The target is the ribonuclease P protein component of Corynebacterium diphtheriae.

Target sequence: MLPSQHKLSNSEQFRATIRKGKRAGRSTVVLHFYAEATAGNLATAGGPRFGLVVSKAVGNAVTRHRVSRQLRHVVIAMKDQFPASSHVVVRALPPAATASSEELRADVQAALDKLNRKR

Starting nanobody, numbered sequentially along the chain: QVQLVESGGGSVQAGGSLRLSCAASGKTDDIHVMGWFRQAPGKEREGVAALAFFNGKTYYADSVKGRFTVSLDNAKNTVYLQMNSLKPEDTALYYCAAFDLDYDDYDDDDDDMYWGQGTQVTVSA

Folding the sequences together gives this model.
Amino acid sequence: MLPSQHKLSNSEQFRATIRKGKRAGRSTVVLHFYAEATAGNLATAGGPRFGLVVSKAVGNAVTRHRVSRQLRHVVIAMKDQFPASSHVVVRALPPAATASSEELRADVQAALDKLNRKR
Amino acid sequence: QVQLVESGGGSVQAGGSLRLSCAASGKTDDIHVMGWFRQAPGKEREGVAALAFFNGKTYYADSVKGRFTVSLDNAKNTVYLQMNSLKPEDTALYYCAAFDLDYDDYDDDDDDMYWGQGTQVTVSA
Repeated sequence: MLPSQHKLSNSEQFRATIRKGKRAGRSTVVLHFYAEATAGNLATAGGPRFGLVVSKAVGNAVTRHRVSRQLRHVVIAMKDQFPASSHVVVRALPPAATASSEELRADVQAALDKLNRKR
Repeated sequence: QVQLVESGGGSVQAGGSLRLSCAASGKTDDIHVMGWFRQAPGKEREGVAALAFFNGKTYYADSVKGRFTVSLDNAKNTVYLQMNSLKPEDTALYYCAAFDLDYDDYDDDDDDMYWGQGTQVTVSA
């Protein structure tokens, strides 16, 4: 379970991050990144906020719970690499069902690196 | 905006082979992952195999490893599933699915992939 200070809290935040955010994909995940830090408007104490999308495309309920747990650990371990005002959605793709935690982390890192080059 | 058309399904005896094809058309430039899923009667849909377009890496469910091979023909935007050493438990409706990077039809309760209509595979004992 994500700590409340690092959790997107409603469907509107999820949709806004996905729709308005920049995105980068790798084999196992797509990262959606949205931040309004350019005007110095740091609205959020406690750092970035994350959401996970682990749909039926990933597998059955057991598989989805496992992948969700793996991704929660990945994003919390990486939280300091994201701006404090950012909203981030990590969407699992079907290959995540058979990926190790190391593969998931590598893909999230690579997607973030791609997003940083786009900025 | 992506249309997927599966073909190649049919009936075969155990130990036989089939090759499924999934042709993608429409706005295909941003397709990121394509995969094969199956659903047997009374069971949930499960992932079978997937291929990431940007590096060609392939992924397989444990139940099909060593028997099934997914491949891509980039020139035709067509993904194949070669199914060898077929077993009766492989009997299912097989779906092709695609995710593109510009997918924006997200809903909290919906799948986030484009889906084909499915093609039936039946394996007799």

All structures here are computed, and whether a change strengthens, weakens or preserves binding is likewise predicted, not measured.

The first step makes three substitutions in the starting nanobody: N55S and Y59Q in CDR2, and Y106S in CDR3. The starting design has no reliable placement on the target, so the old residues have no known partners. The variant looks like a worse binder in the prediction. It too lacks a dependable pose, so contacts cannot explain the result. The starting design remains the template, meaning the best design so far, on which the next step builds.

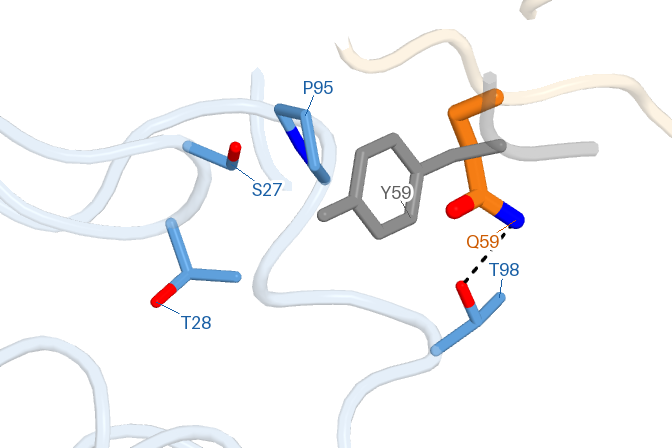
Y59Q near target S27, T28, P95 and T98, with the old side chain in gray, the new one in orange and target residues in blue. Each close-up shows one of several predicted models, with close polar atoms joined by dashes; the description keeps to bonds found in a majority of the models.

The next step combines F54Y and N55S in CDR2 with Y103E in CDR3, again at positions without established contacts. The short version: likely worse binding. No convincing complex emerges, and the effects of the three substitutions cannot be separated. The template stays.

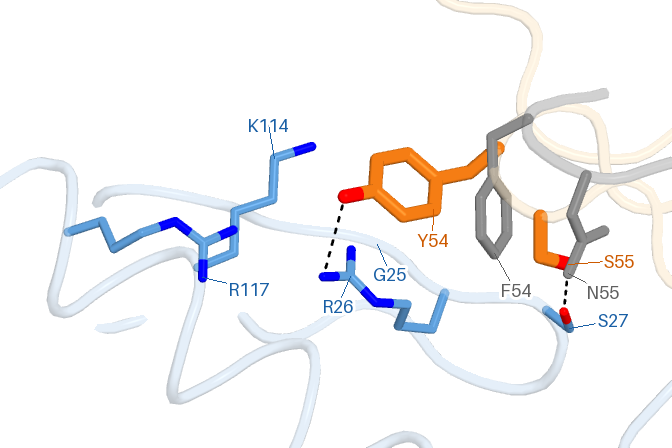
F54Y and N55S with target G25, R26 and S27.

Y106S and D112S replace a tyrosine and an aspartate in CDR3, neither with a known partner. Of the two designs, the better predicted binder is the template. The variant gives up an aromatic ring and a negative charge, but its placement is too uncertain to say which matters.

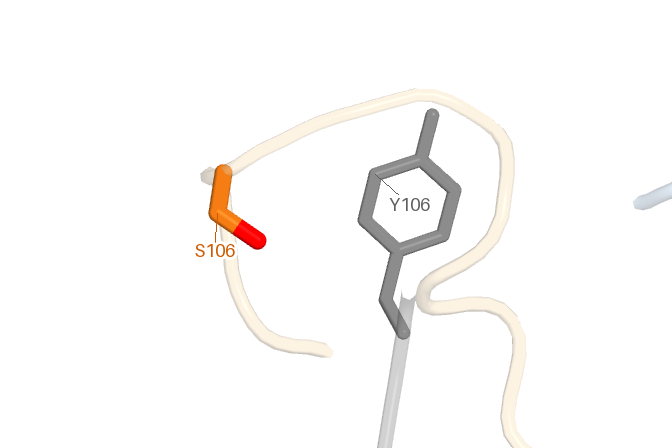
Y106S, with the old binder overlaid on the new pose and no target residue close enough to draw.

Y59R, on its own, exchanges a CDR2 tyrosine of unknown role for arginine. The computed verdict is unfavorable, and the template stands. There is still no trustworthy pose. Added positive charge may be a poor match for this arginine-rich target, or the ring may be missed.

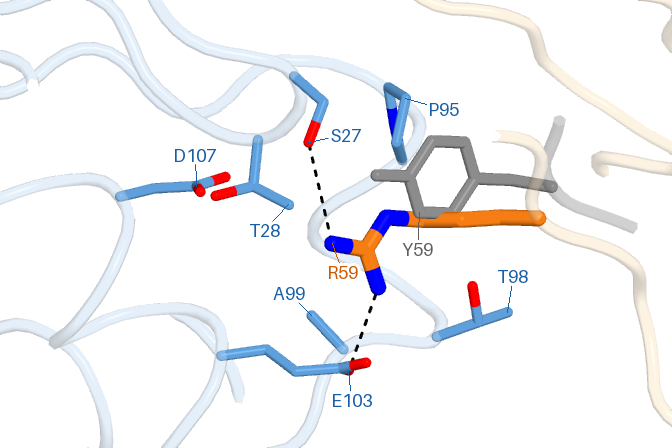
Y59R with target S27, T28, P95 and E103.

Now take A52V in CDR2 together with D108V and D112P in CDR3, where the old residues again have no assignable contacts. This combination is predicted to be favorable for binding, and it becomes the template. The nanobody now takes up a defined position: V52 rests against target S27, V108 against target F14 and P112 against target R91. Settling into this arrangement probably accounts for the gain, though no single substitution can be credited.

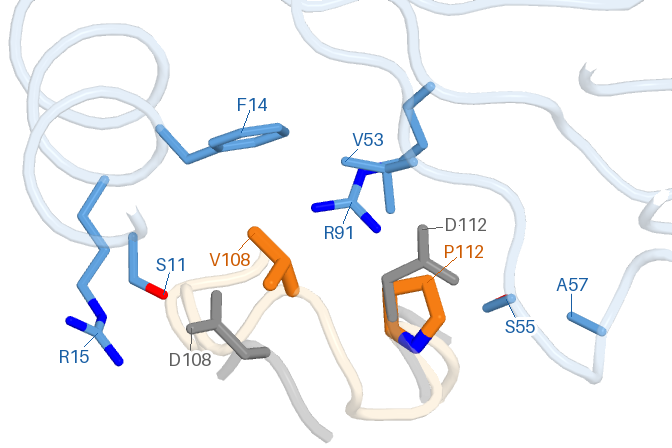
D112P and D108V with target S11, F14, V53 and R91.

A50G and V108N alter a CDR2 alanine that lies against target P95 and the CDR3 valine that meets target F14. In this model, the pair appears to leave the nanobody far worse at binding, and it is dropped. The defined pose disappears. Glycine removes the methyl group facing the proline, while asparagine puts a polar amide by the phenyl ring, but their shares of the loss are unknown.

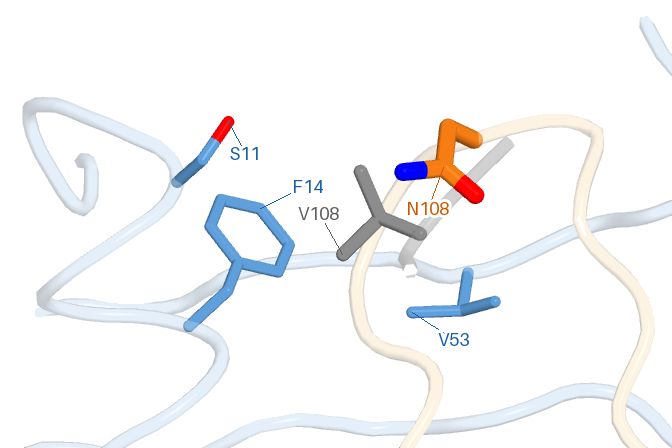
V108N overlaid on the earlier design's pose, with target S11, F14 and V53.

The following step makes H32W in CDR1, with Y106D and D111E in CDR3. In the template, H32 sits against target G25 and hydrogen bonds to the backbone of target R26. Y106 contacts target I18, and D111 only grazes target S55 and A57. The variant looks like a much worse binder by computation and is set aside. It has no dependable pose. Tryptophan may not fit where histidine bonds to the backbone, and aspartate would be a poor substitute for a ring against isoleucine, but neither effect is isolated.

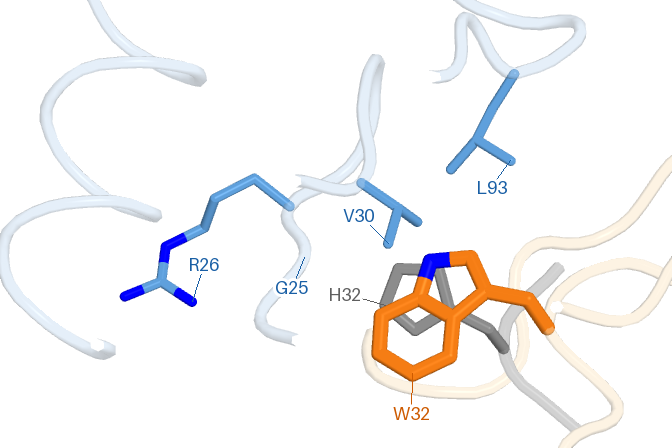
H32W with target G25, R26, V30 and L93.

N55S and K57T shorten two CDR2 side chains. N55 hydrogen bonds to target S27, which K57 just brushes. The short version: likely far worse binding, so the template is kept. The variant cannot be placed reliably. Serine may be too short to make the asparagine's hydrogen bond. All three variants carrying N55S have fared worse, although each carries other substitutions too.

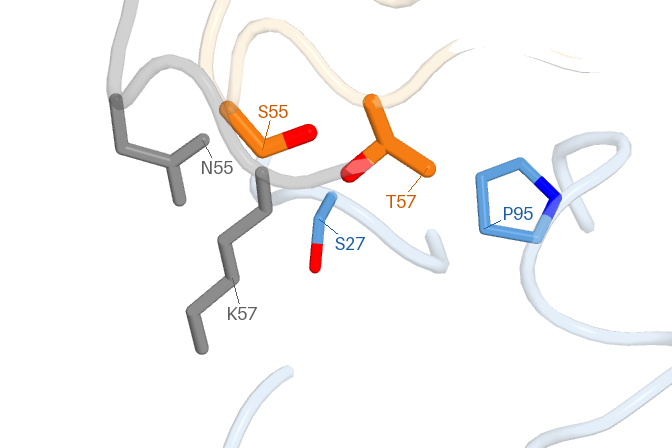
N55S and K57T with target S27 and P95.

F54L changes only the CDR2 phenylalanine that lies against target R26. Of the two designs, the template is the better predicted binder by a wide margin. With leucine, the pose is no longer well defined. Both side chains are hydrophobic, so the likely difference is the ring, whose flat face can pair with an arginine in a way that branched leucine cannot.

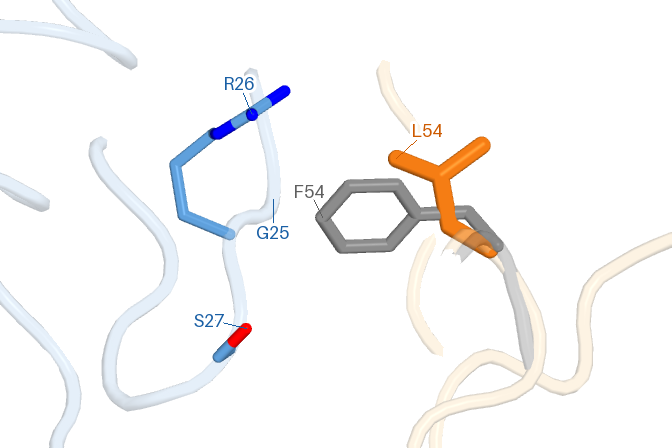
F54L overlaid on the earlier design's pose, with target G25, R26 and S27.

M34V changes a CDR1 methionine that has no persistent contact with the target. Here the computed binding verdict is strongly favorable, and the variant becomes the template. Valine has no lasting target contact either, so the contacts do not explain the gain. This position usually points into the core of a nanobody, and a shorter, branched side chain might adjust how its neighbors H32 and V33 are presented.

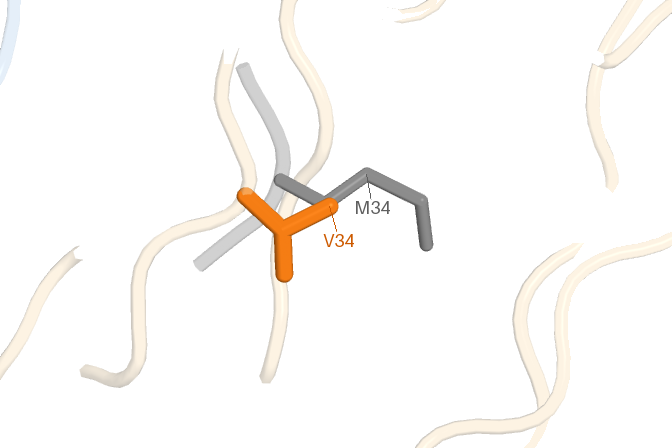
M34V, with no target residue close enough to draw.

Next door in CDR1, V33A trims a valine that presses on target P95. V33A is predicted to be strongly unfavorable for binding and is not carried forward. The modelled complex loses its definition. Since this is the only substitution, a reasonable inference is that alanine is too small to maintain the nonpolar fit against the proline ring.

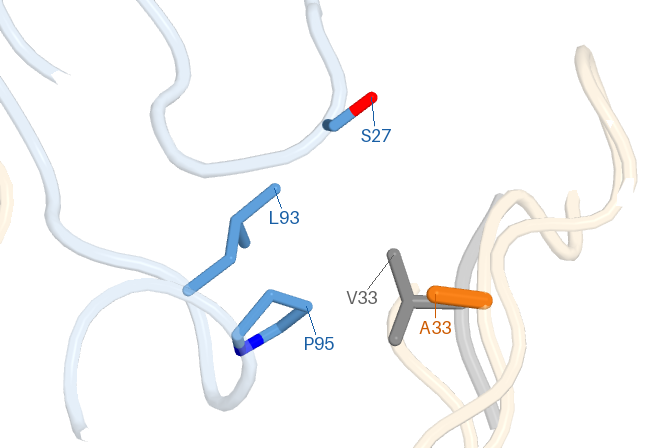
V33A overlaid on the earlier design's pose, with target S27, L93 and P95.

Another step joins V33A to F53R in CDR2 and V108E in CDR3. In the template, V33 meets target P95, F53 has no regular partner on the target, and V108 meets target F14. In this model, the three appear to leave the nanobody much worse at binding, and the template holds. Again no reliable pose results. V33A alone causes a large predicted loss, so this step says little about the other two substitutions.

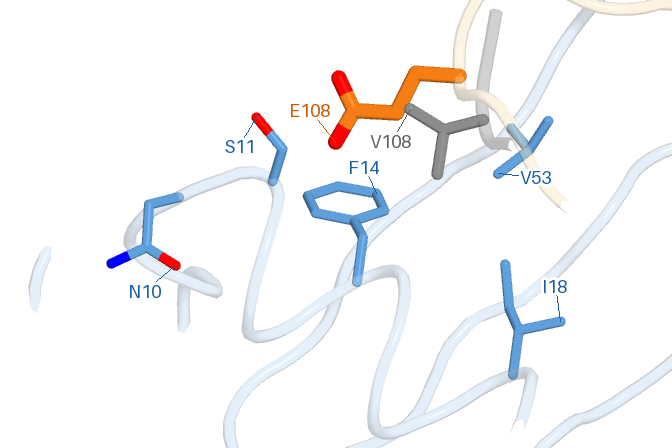
V108E overlaid on the earlier design's pose, with target S11, F14 and I18.

D29S removes a charge from a CDR1 position that does not steadily touch the target. The variant looks like neither a better nor a worse binder in the prediction, so the template keeps D29. Serine makes no stable contact either. Elsewhere, framework residue E44 loses its contact with target N60, apparently at little cost.

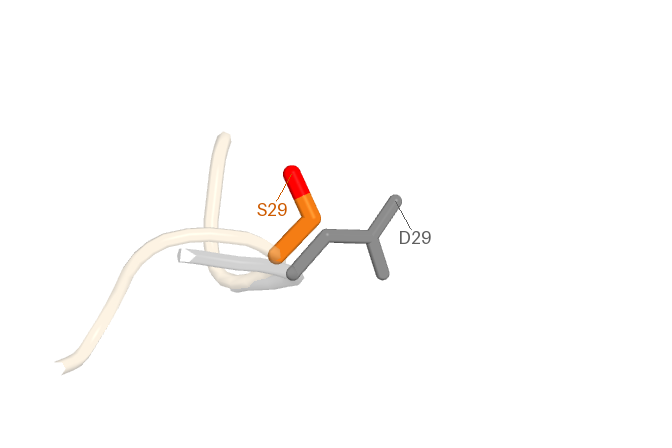
D29S, with no target residue near enough to be shown.

V108E and P112G replace the CDR3 residues that lie against target F14 and R91, respectively. The short version: likely better binding, and both substitutions enter the template. The new side chain at 108 only skims target S11, and G112 hardly reaches target R91. The gains lie elsewhere in CDR3: Y103 now packs against target R91, D104 against target R19, and D105 forms a backbone hydrogen bond with target R91.

Perhaps exchanging rigid proline for flexible glycine lets the loop settle differently, and glutamate may suit the basic surface, but the two effects are not separated. Evidently the earlier contacts made by V108 and P112 are dispensable.

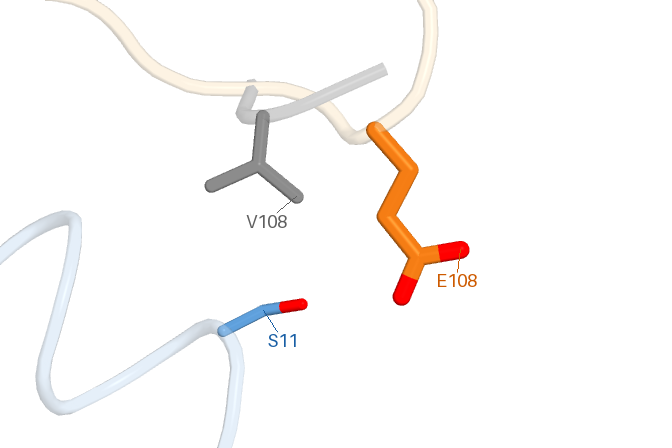
V108E with target S11, the old binder overlaid on the new pose.

F99N and Y103L remove two aromatic rings from CDR3. F99 lies against target V30, R91 and L93, while Y103 contacts target R91 and forms a backbone hydrogen bond with target R23. Of the two designs, the better predicted binder is the template.

N99 retains only the contact with target L93. L103 keeps the backbone bond, which needs no particular side chain, but loses target R91. The nanobody's D104 also loses its packing and backbone bond with target R19, and D105 its backbone bond with target R91. New interactions, H32 against target R26 and a hydrogen bond from E108 to target S11, do not compensate. One or both rings probably help seat this stretch of the loop.

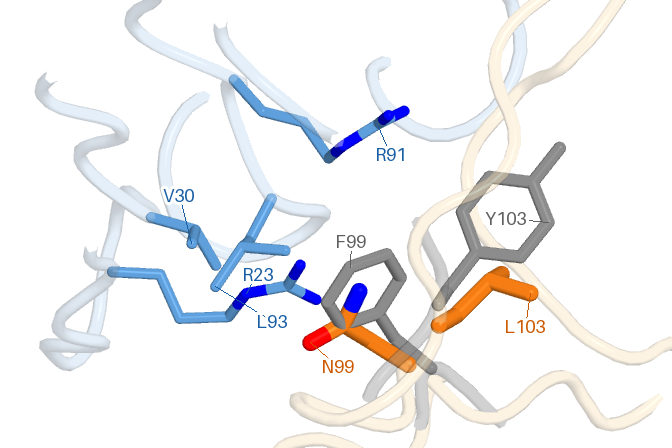
F99N and Y103L with target R23, V30, R91 and L93.

H32D and F54Y change the two residues that engage target R26: H32 through a hydrogen bond to its backbone, along with packing on target G25, and F54 through packing. The computed verdict is strongly unfavorable, and the template is unchanged. No dependable pose remains. Aspartate may fail to reproduce histidine's fit, as tryptophan may have earlier, or the tyrosine hydroxyl may be hard to accommodate.

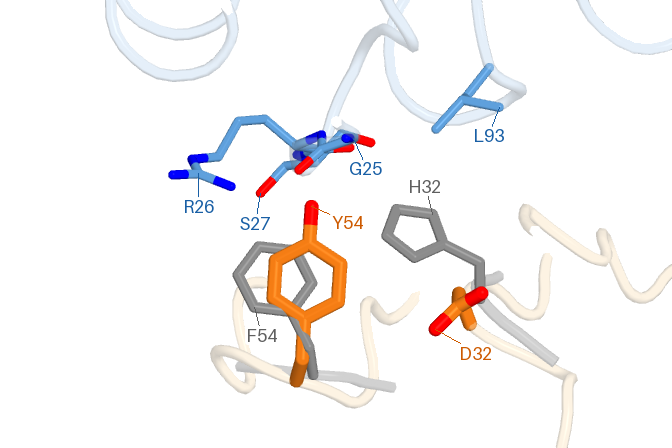
F54Y and H32D with target G25, R26, S27 and L93.

The best design overall is therefore the template produced by V108E and P112G. It differs from the start by M34V, A52V, D108E and D112G, has a well-defined modelled interface, and is predicted to bind far better.

Final sequence: QVQLVESGGGSVQAGGSLRLSCAASGKTDDIHVVGWFRQAPGKEREGVAALVFFNGKTYYADSVKGRFTVSLDNAKNTVYLQMNSLKPEDTALYYCAAFDLDYDDYDEDDDGMYWGQGTQVTVSA

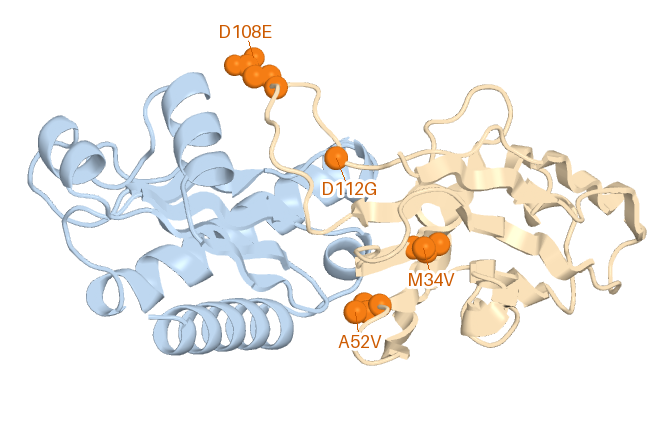
The whole final complex, with the target in pale blue, the nanobody in pale orange and side chains that differ from the start as orange spheres.

For this target, the predictions favor nonpolar cover over its P94 and P95. The nanobody's V33, A50 and Y59 meet target P95, while F37 and M113 meet target P94 and A57. Along the target's G25 to S27 stretch, they favor histidine at 32, phenylalanine at 54, valine at 52 and a hydrogen-bonding asparagine at 55. Nearby, the nanobody's K57 forms a salt bridge and Y59 a hydrogen bond with target E103.

In CDR3, the predictions favor aromatic rings supported by polar bonds. F99 covers target V30, R91 and L93, Y103 lies against target R91, and Y106 spreads across target S11, F14, R15, I18 and V53. Residues 101 to 103 make backbone hydrogen bonds with target R23, and the acidic D105 forms a salt bridge with target R19. Valine at 34 is favored despite having no steady contact, as is the pairing of E108 with G112.

The clearest things to avoid, on these predictions, are shrinking V33, replacing the F54 ring with leucine and putting arginine at 59. Replacing H32, shortening N55 and removing the CDR3 rings also look risky, though that evidence comes only from combined substitutions.